The target is the antitoxin Xre/MbcA/ParS-like toxin-binding domain-containing protein from Alcaligenaceae, and the binder is a nanobody of 119 residues. Every structure and every binding outcome described here is the prediction of a computational model; none has been tested in the laboratory.

Target sequence: MLERSREVTMEEEGWLSVAELTELIGLNSAHPHTELGEWIREWRVFLINHNGINYFPAYGLNHESGWRPREALKSILEIIADTKDGWGLAYWFRSNSSFLGGRRLQDVLAADPELVIAAARDEMEGVPHG

Starting design: QVQLVESGGGLVQAGGSLRLSCTASGRDFSKDSLAWFRQAPGKEREFLATVVETLGVTYYMDSVKGRFTISRDKGKNTVYLQMDSLKPEDTAVYYCTAYNNRDGGKEYWGQGTQVTVSS

Both chains are numbered sequentially along the sequences shown. In its modelled pose, the starting design uses all three CDRs. CDR1 places Lys31 in a salt bridge with the target's Asp82, and the Ser33 side chain hydrogen-bonds to Trp43 and to the backbone of Arg41. In CDR2, Tyr59 lies against a helical surface formed by Val18, Leu36, Gly37 and Ile40, while Thr54, Leu55 and Val57 follow the target loop from Trp43 to Leu47. CDR3 contributes Tyr99 beside Glu42, Asn101 against Trp43 and Glu78, Arg102 in a salt bridge with Asp82, and Glu107 in another with Arg41. This design is the first parent.

## Round 1: N101D

Asn101, in CDR3, rests against the target's Trp43 and Glu78. The mutation exchanges its neutral amide for a carboxylate. Predicted affinity for the target, relative to the parent, is lower, and the parent stays. Asp101 gains a salt bridge with Lys74 but also sits close to Glu78. Repulsion between these two negative charges probably offsets the new attraction.

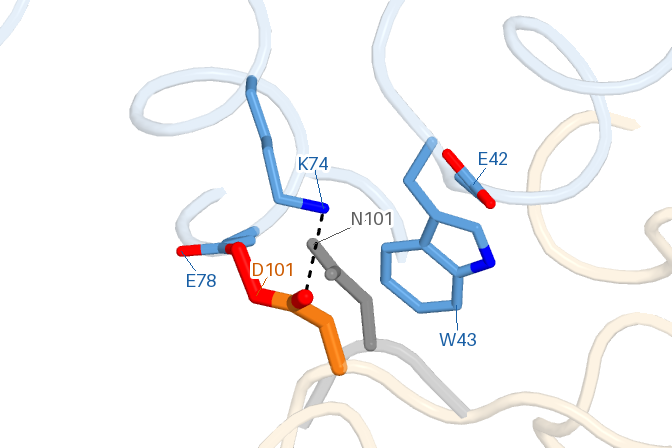
N101D, with the old side chain in gray, the new one in orange, and target residues Glu42, Trp43, Lys74 and Glu78 in blue. The close-ups each come from a single predicted structure, whose polar contacts are dashed; the discussion ignores those that don't recur across predictions.

## Round 2: T50W

Thr50, in CDR2, comes near the target's Gly37, Ile40 and Arg41 without a firm contact. The mutation puts a large aromatic side chain there. The T50W variant shows strongly reduced predicted binding, and the parent is kept. The model no longer settles on a placement for the binder, so no new contacts can be read. The likely reason is size: tryptophan may be too bulky for this spot.

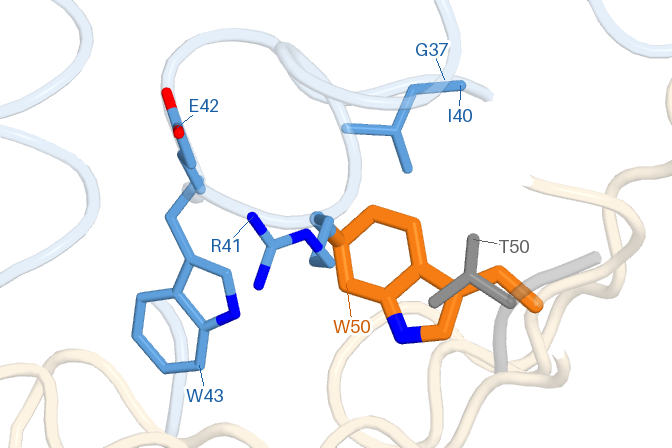
T50W, drawn with target residues Gly37, Ile40, Arg41, Glu42 and Trp43.

## Round 3: E107D

Glu107, in CDR3, forms a salt bridge with the target's Arg41. The mutation shortens the side chain and keeps its negative charge. If E107D is made, the binder is predicted to bind the target about equally well, and the parent is unchanged. Asp107 still pairs with Arg41, which suggests that the charge matters more here than the length.

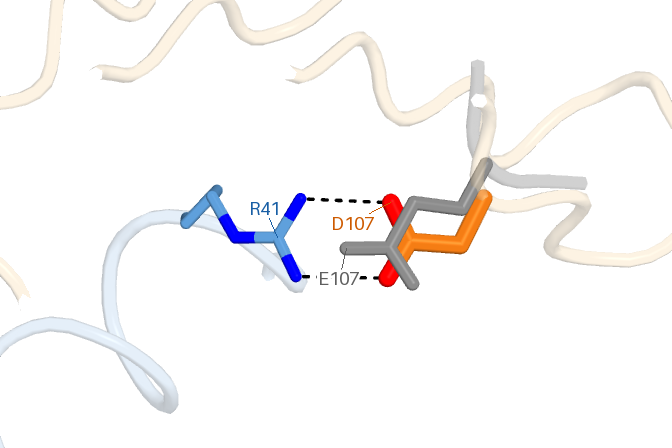
E107D, drawn with the target's Arg41.

## Round 4: Y59A

Tyr59, in CDR2, packs against Val18, Leu36, Gly37 and Ile40 of the target. The mutation cuts the side chain back to a methyl group. Edited by Y59A, the binder is expected to bind the target far less strongly, and the parent stays. The predicted pose is lost. Alanine is too small to cover this largely hydrophobic surface, which probably accounts for the result.

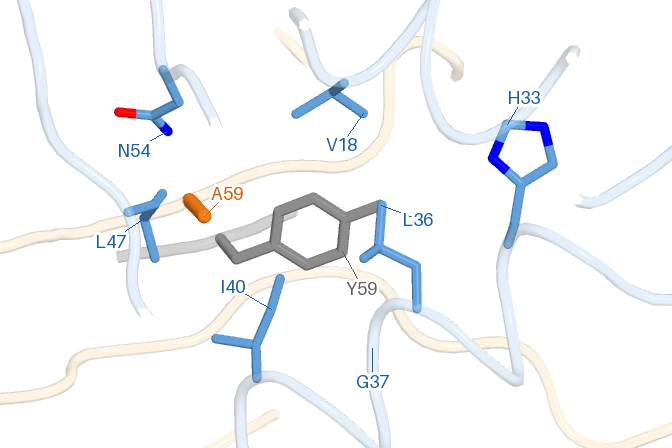
Y59A, drawn with target residues Val18, His33, Leu36, Gly37, Ile40, Leu47 and Asn54.

## Round 5: R102T

Arg102, in CDR3, packs on Trp43, forms a salt bridge with Asp82 and hydrogen-bonds to the backbone of Glu78. The mutation replaces it with a short, uncharged side chain. Following R102T, the modelled complex shows improved binding, and this variant becomes the parent. Thr102 itself makes no lasting contact. Elsewhere, Thr54 gains a hydrogen bond to Trp43, while Ser33 loses its own to the same residue. The contacts do not explain why the loss of a salt bridge should help.

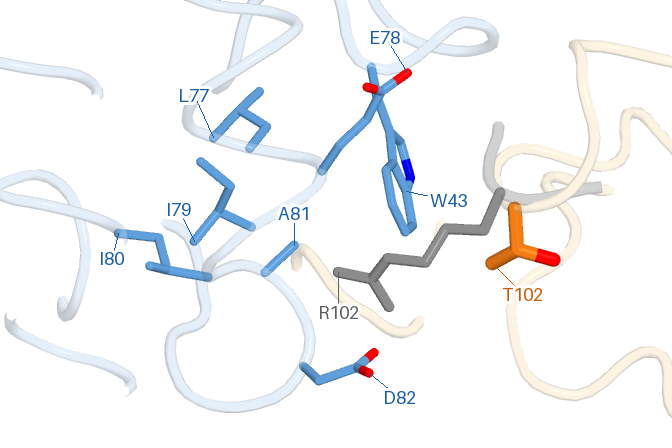
R102T, drawn with target residues Trp43, Leu77, Glu78, Ile79, Ile80, Ala81 and Asp82.

## Round 6: T54A, L55G, Y59I and Y99E

Four mutations arrive together. In the parent, Thr54 packs on and hydrogen-bonds to Trp43, Leu55 pairs backbone to backbone with Gly86, Tyr59 covers the helical surface and hydrogen-bonds to the backbone of His33, and Tyr99 packs on Arg41 and Glu42. Predicted affinity relative to the parent is far lower, so the parent stays. No reliable pose remains. Three of the changes shorten CDR2 side chains, so lost contact area is a plausible cause, but the round cannot say which mutation does the damage.

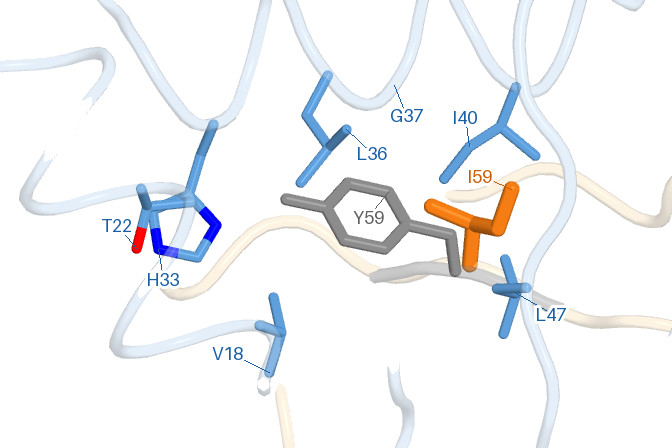
Y59I from the four-mutation variant, laid onto the earlier design's pose, with target residues Val18, Thr22, His33, Leu36, Gly37, Ile40 and Leu47.

## Round 7: K31V, S33I, T58A and Y99N

Lys31 forms a salt bridge with Asp82, Ser33 hydrogen-bonds to the backbone of Arg41, Thr58 only approaches Asn54, and Tyr99 packs on Arg41 and Glu42. The variant carrying all four mutations shows reduced predicted binding, and the parent is retained. The binder shifts to a different pose, in which Asn99 reaches Ala19 and Glu23 while positions 31, 33 and 58 hold no lasting contact. Losing the polar CDR1 contacts may contribute, though the four effects cannot be separated.

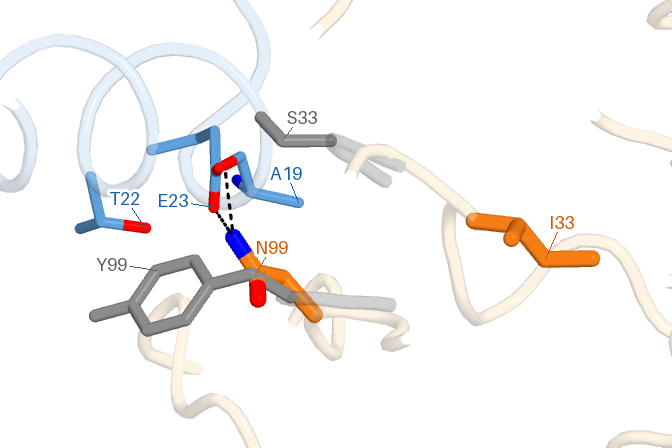
Y99N and S33I, with the old binder laid onto the new pose and target residues Ala19, Thr22 and Glu23.

## Round 8: L55W

Leu55, in CDR2, meets the target only through its backbone pairing with Gly86. The mutation gives it a broad aromatic side chain. If L55W is made, the binder is predicted to bind the target better, and the variant becomes the parent. Trp55 keeps the backbone pairing and now packs on Trp43, Val45, Phe46, Leu47, Leu77, Asp85, Gly86 and Leu89. The gain probably comes from this large hydrophobic contact.

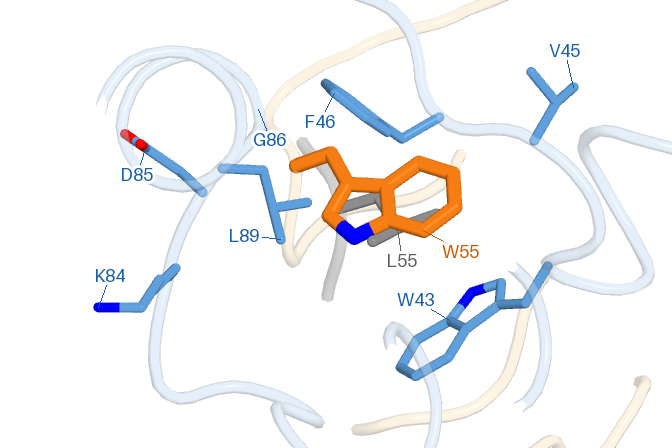
L55W, drawn with target residues Trp43, Val45, Phe46, Lys84, Asp85, Gly86 and Leu89.

## Round 9: K31E, A35N, T58S and Y99L

Lys31 pairs with Asp82, Ala35 lies near Arg41, the backbone of Thr58 hydrogen-bonds to Asn54, and Tyr99 packs on Arg41 and Glu42. Edited by these four mutations, the binder is expected to bind about as strongly as before, and the parent stays. Glu31 now places a negative charge beside Asp82, while Asn35 gains a hydrogen bond to Arg41. Ser58 and Leu99 keep the contacts of the residues they replace. Gains and losses may cancel, but the round does not isolate them.

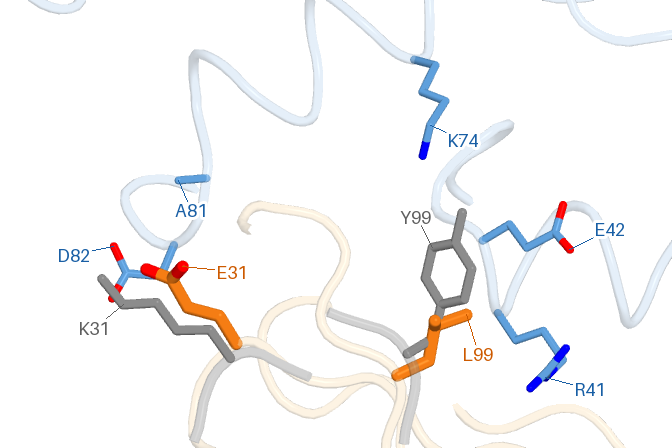
Y99L and K31E, drawn with target residues Arg41, Glu42, Lys74, Ala81 and Asp82.

## Round 10: D28T, T50I, Y99R and N100D

Asp28 and Asn100 make no lasting contact with the target, Thr50 packs on Ile40, and Tyr99 packs on Arg41 and Glu42. Following these four mutations, the modelled complex shows improved binding, and the variant becomes the parent. Ile50 packs on both Ile40 and Arg41. Arg99 still packs on Arg41 and Glu42, despite the like charges of Arg41 and Lys74 nearby. Asn101 gains a hydrogen bond to the backbone of Arg41. Added hydrophobic contact at position 50 may help, but no single mutation can take the credit.

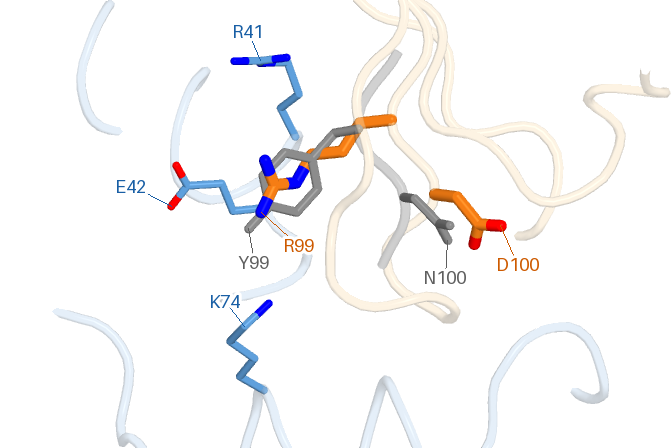
Y99R and N100D, drawn with target residues Arg41, Glu42 and Lys74.

## Round 11: V52A

Val52, in CDR2, packs on the target's Trp43. The mutation trims it to alanine. Predicted affinity relative to the parent is lower, and the parent stays. Ala52 no longer reaches Trp43 and has only a marginal approach to Ile40. Contacts from Lys31 and Thr54 to Asp82 also disappear. The smaller side chain probably leaves too little hydrophobic surface against the tryptophan.

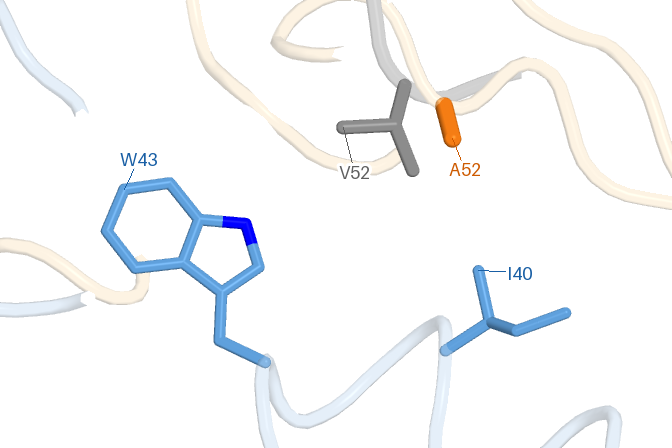
V52A, drawn with target residues Ile40 and Trp43.

## Round 12: V57L

Val57, in CDR2, packs on Leu47 and Ile48. The mutation keeps the side chain hydrophobic and makes it slightly larger. The V57L variant shows strongly reduced predicted binding, and the parent is kept. Yet Leu57 still packs on Leu47 and Ile48 and adds Asn49, and Tyr59 gains a hydrogen bond to His33. The contacts do not account for so large a drop.

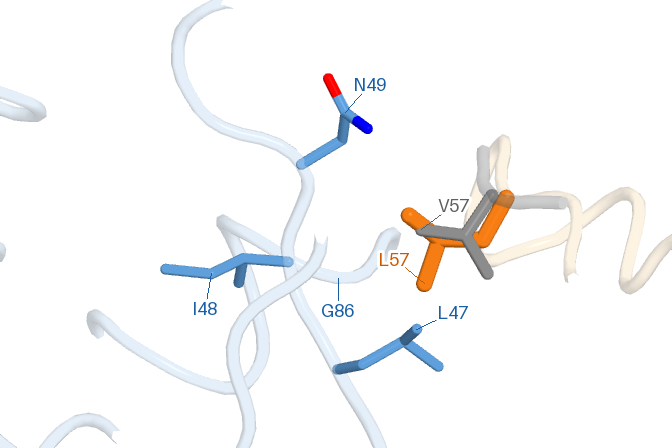
V57L, drawn with target residues Leu47, Ile48, Asn49 and Gly86.

## Round 13: W55F

Trp55 packs on Trp43, Val45, Phe46, Leu47, Leu77 and Leu89, and its backbone pairs with Gly86. The mutation substitutes a smaller aromatic ring. If W55F is made, the binder is predicted to bind the target worse, and the parent stays. Phe55 keeps the backbone pairing and its packing on Trp43, Phe46 and Leu89, but loses Val45, Leu47 and Leu77. The smaller ring probably covers too little of the hydrophobic surface.

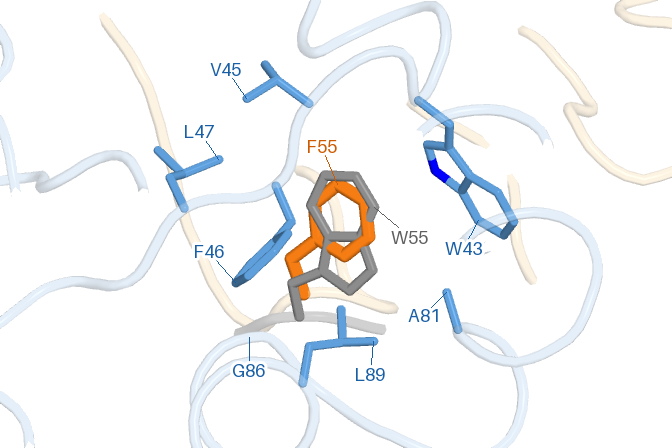
W55F, drawn with target residues Trp43, Val45, Phe46, Leu47, Ala81, Gly86 and Leu89.

## Round 14: W55V

The same Trp55, with the same contacts, is now replaced by a small aliphatic residue. Edited by W55V, the binder is expected to bind the target far less strongly, and the parent stays. The model finds no dependable pose. Valine has neither the size nor the aromatic face of tryptophan, which is the likely cause.

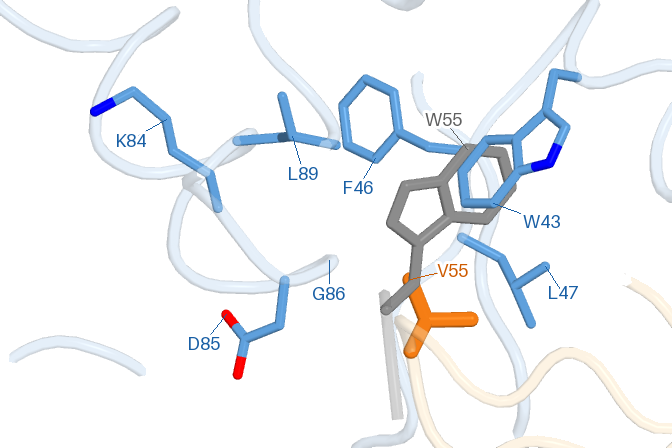
W55V, drawn with target residues Trp43, Phe46, Leu47, Lys84, Asp85, Gly86 and Leu89.

## Round 15: N101Y

Asn101 now hydrogen-bonds to the backbone of Arg41 and packs on Glu42 and Trp43. The mutation introduces a larger, aromatic side chain. Following N101Y, the modelled complex shows impaired binding, and the parent stays. Tyr101 packs on and hydrogen-bonds to Trp43, but the contacts with Arg41 and Glu42 are gone, and Arg99 no longer packs on Arg41. The bulkier side chain probably disturbs a closely fitted part of CDR3.

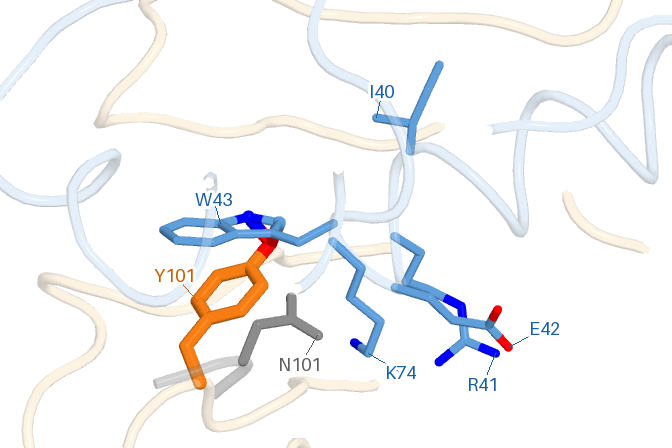
N101Y, drawn with target residues Ile40, Arg41, Glu42, Trp43 and Lys74.

## Round 16: I50L

Ile50 packs on Ile40 and Arg41. The mutation swaps it for an aliphatic residue of the same size. Predicted affinity relative to the parent is similar, and the parent stays. Leu50 keeps both contacts and adds Gly37, as expected if the site mainly asks for a hydrophobic side chain of moderate size.

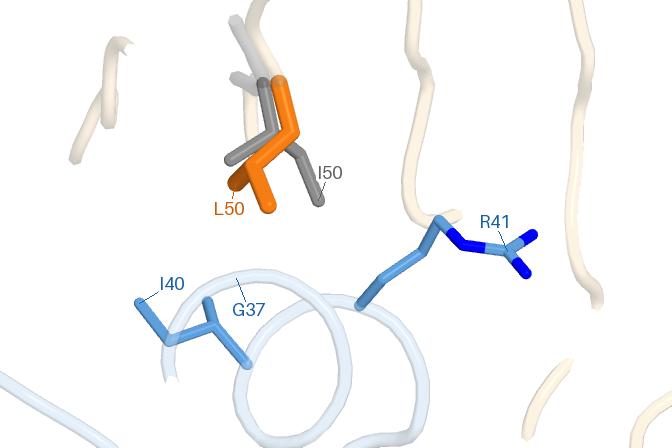
I50L, drawn with target residues Gly37, Ile40 and Arg41.

## The final design

The best design overall is the parent set in round 10. It differs from the start by D28T, T50I, L55W, Y99R, N100D and R102T, and its predicted binding is far better than that of the starting design.

Final design: QVQLVESGGGLVQAGGSLRLSCTASGRTFSKDSLAWFRQAPGKEREFLAIVVETWGVTYYMDSVKGRFTISRDKGKNTVYLQMDSLKPEDTAVYYCTARDNTDGGKEYWGQGTQVTVSS

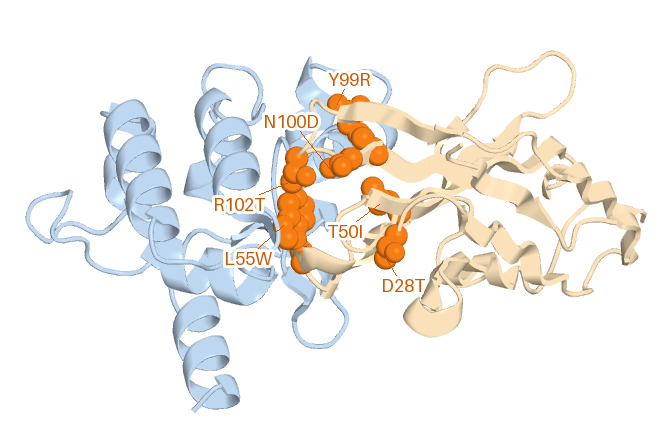
The whole final complex, with the target in pale blue, the binder in pale orange, and the side chains that differ from the start as orange spheres.

## What this target favors in a binder

The predictions favor a CDR2 that is mostly hydrophobic and closely fitted. Position 55 carries the clearest lesson: tryptophan, lying over Trp43, Phe46 and their neighbors, is preferred to leucine, phenylalanine and valine. Position 59 needs a large side chain, and tyrosine serves well against Val18, Leu36, Gly37 and Ile40; alanine there is heavily penalized. Valine is favored at 52 over alanine, and at 57 over leucine, although the contacts leave the second preference unexplained. Position 50 accepts isoleucine or leucine alike, but not tryptophan.

Around this core, polarity and charge need more care. Position 101 favors asparagine over both aspartate and tyrosine. Position 107 needs a negative charge to meet Arg41, and either acidic residue provides it. At 102, threonine is preferred to arginine, a reminder that a modelled salt bridge does not guarantee a better prediction.

Other positions were changed only in groups, so their lessons are tentative. Arginine at 99 belongs to an improved combination, while glutamate and asparagine there appear in weakened ones. Ser33 makes polar contacts with Arg41 and Trp43 that seem worth keeping. The main things to avoid are shortened side chains at 52, 55 and 59, excess bulk at 50 and 101, and a negative charge at 101 close to Glu78.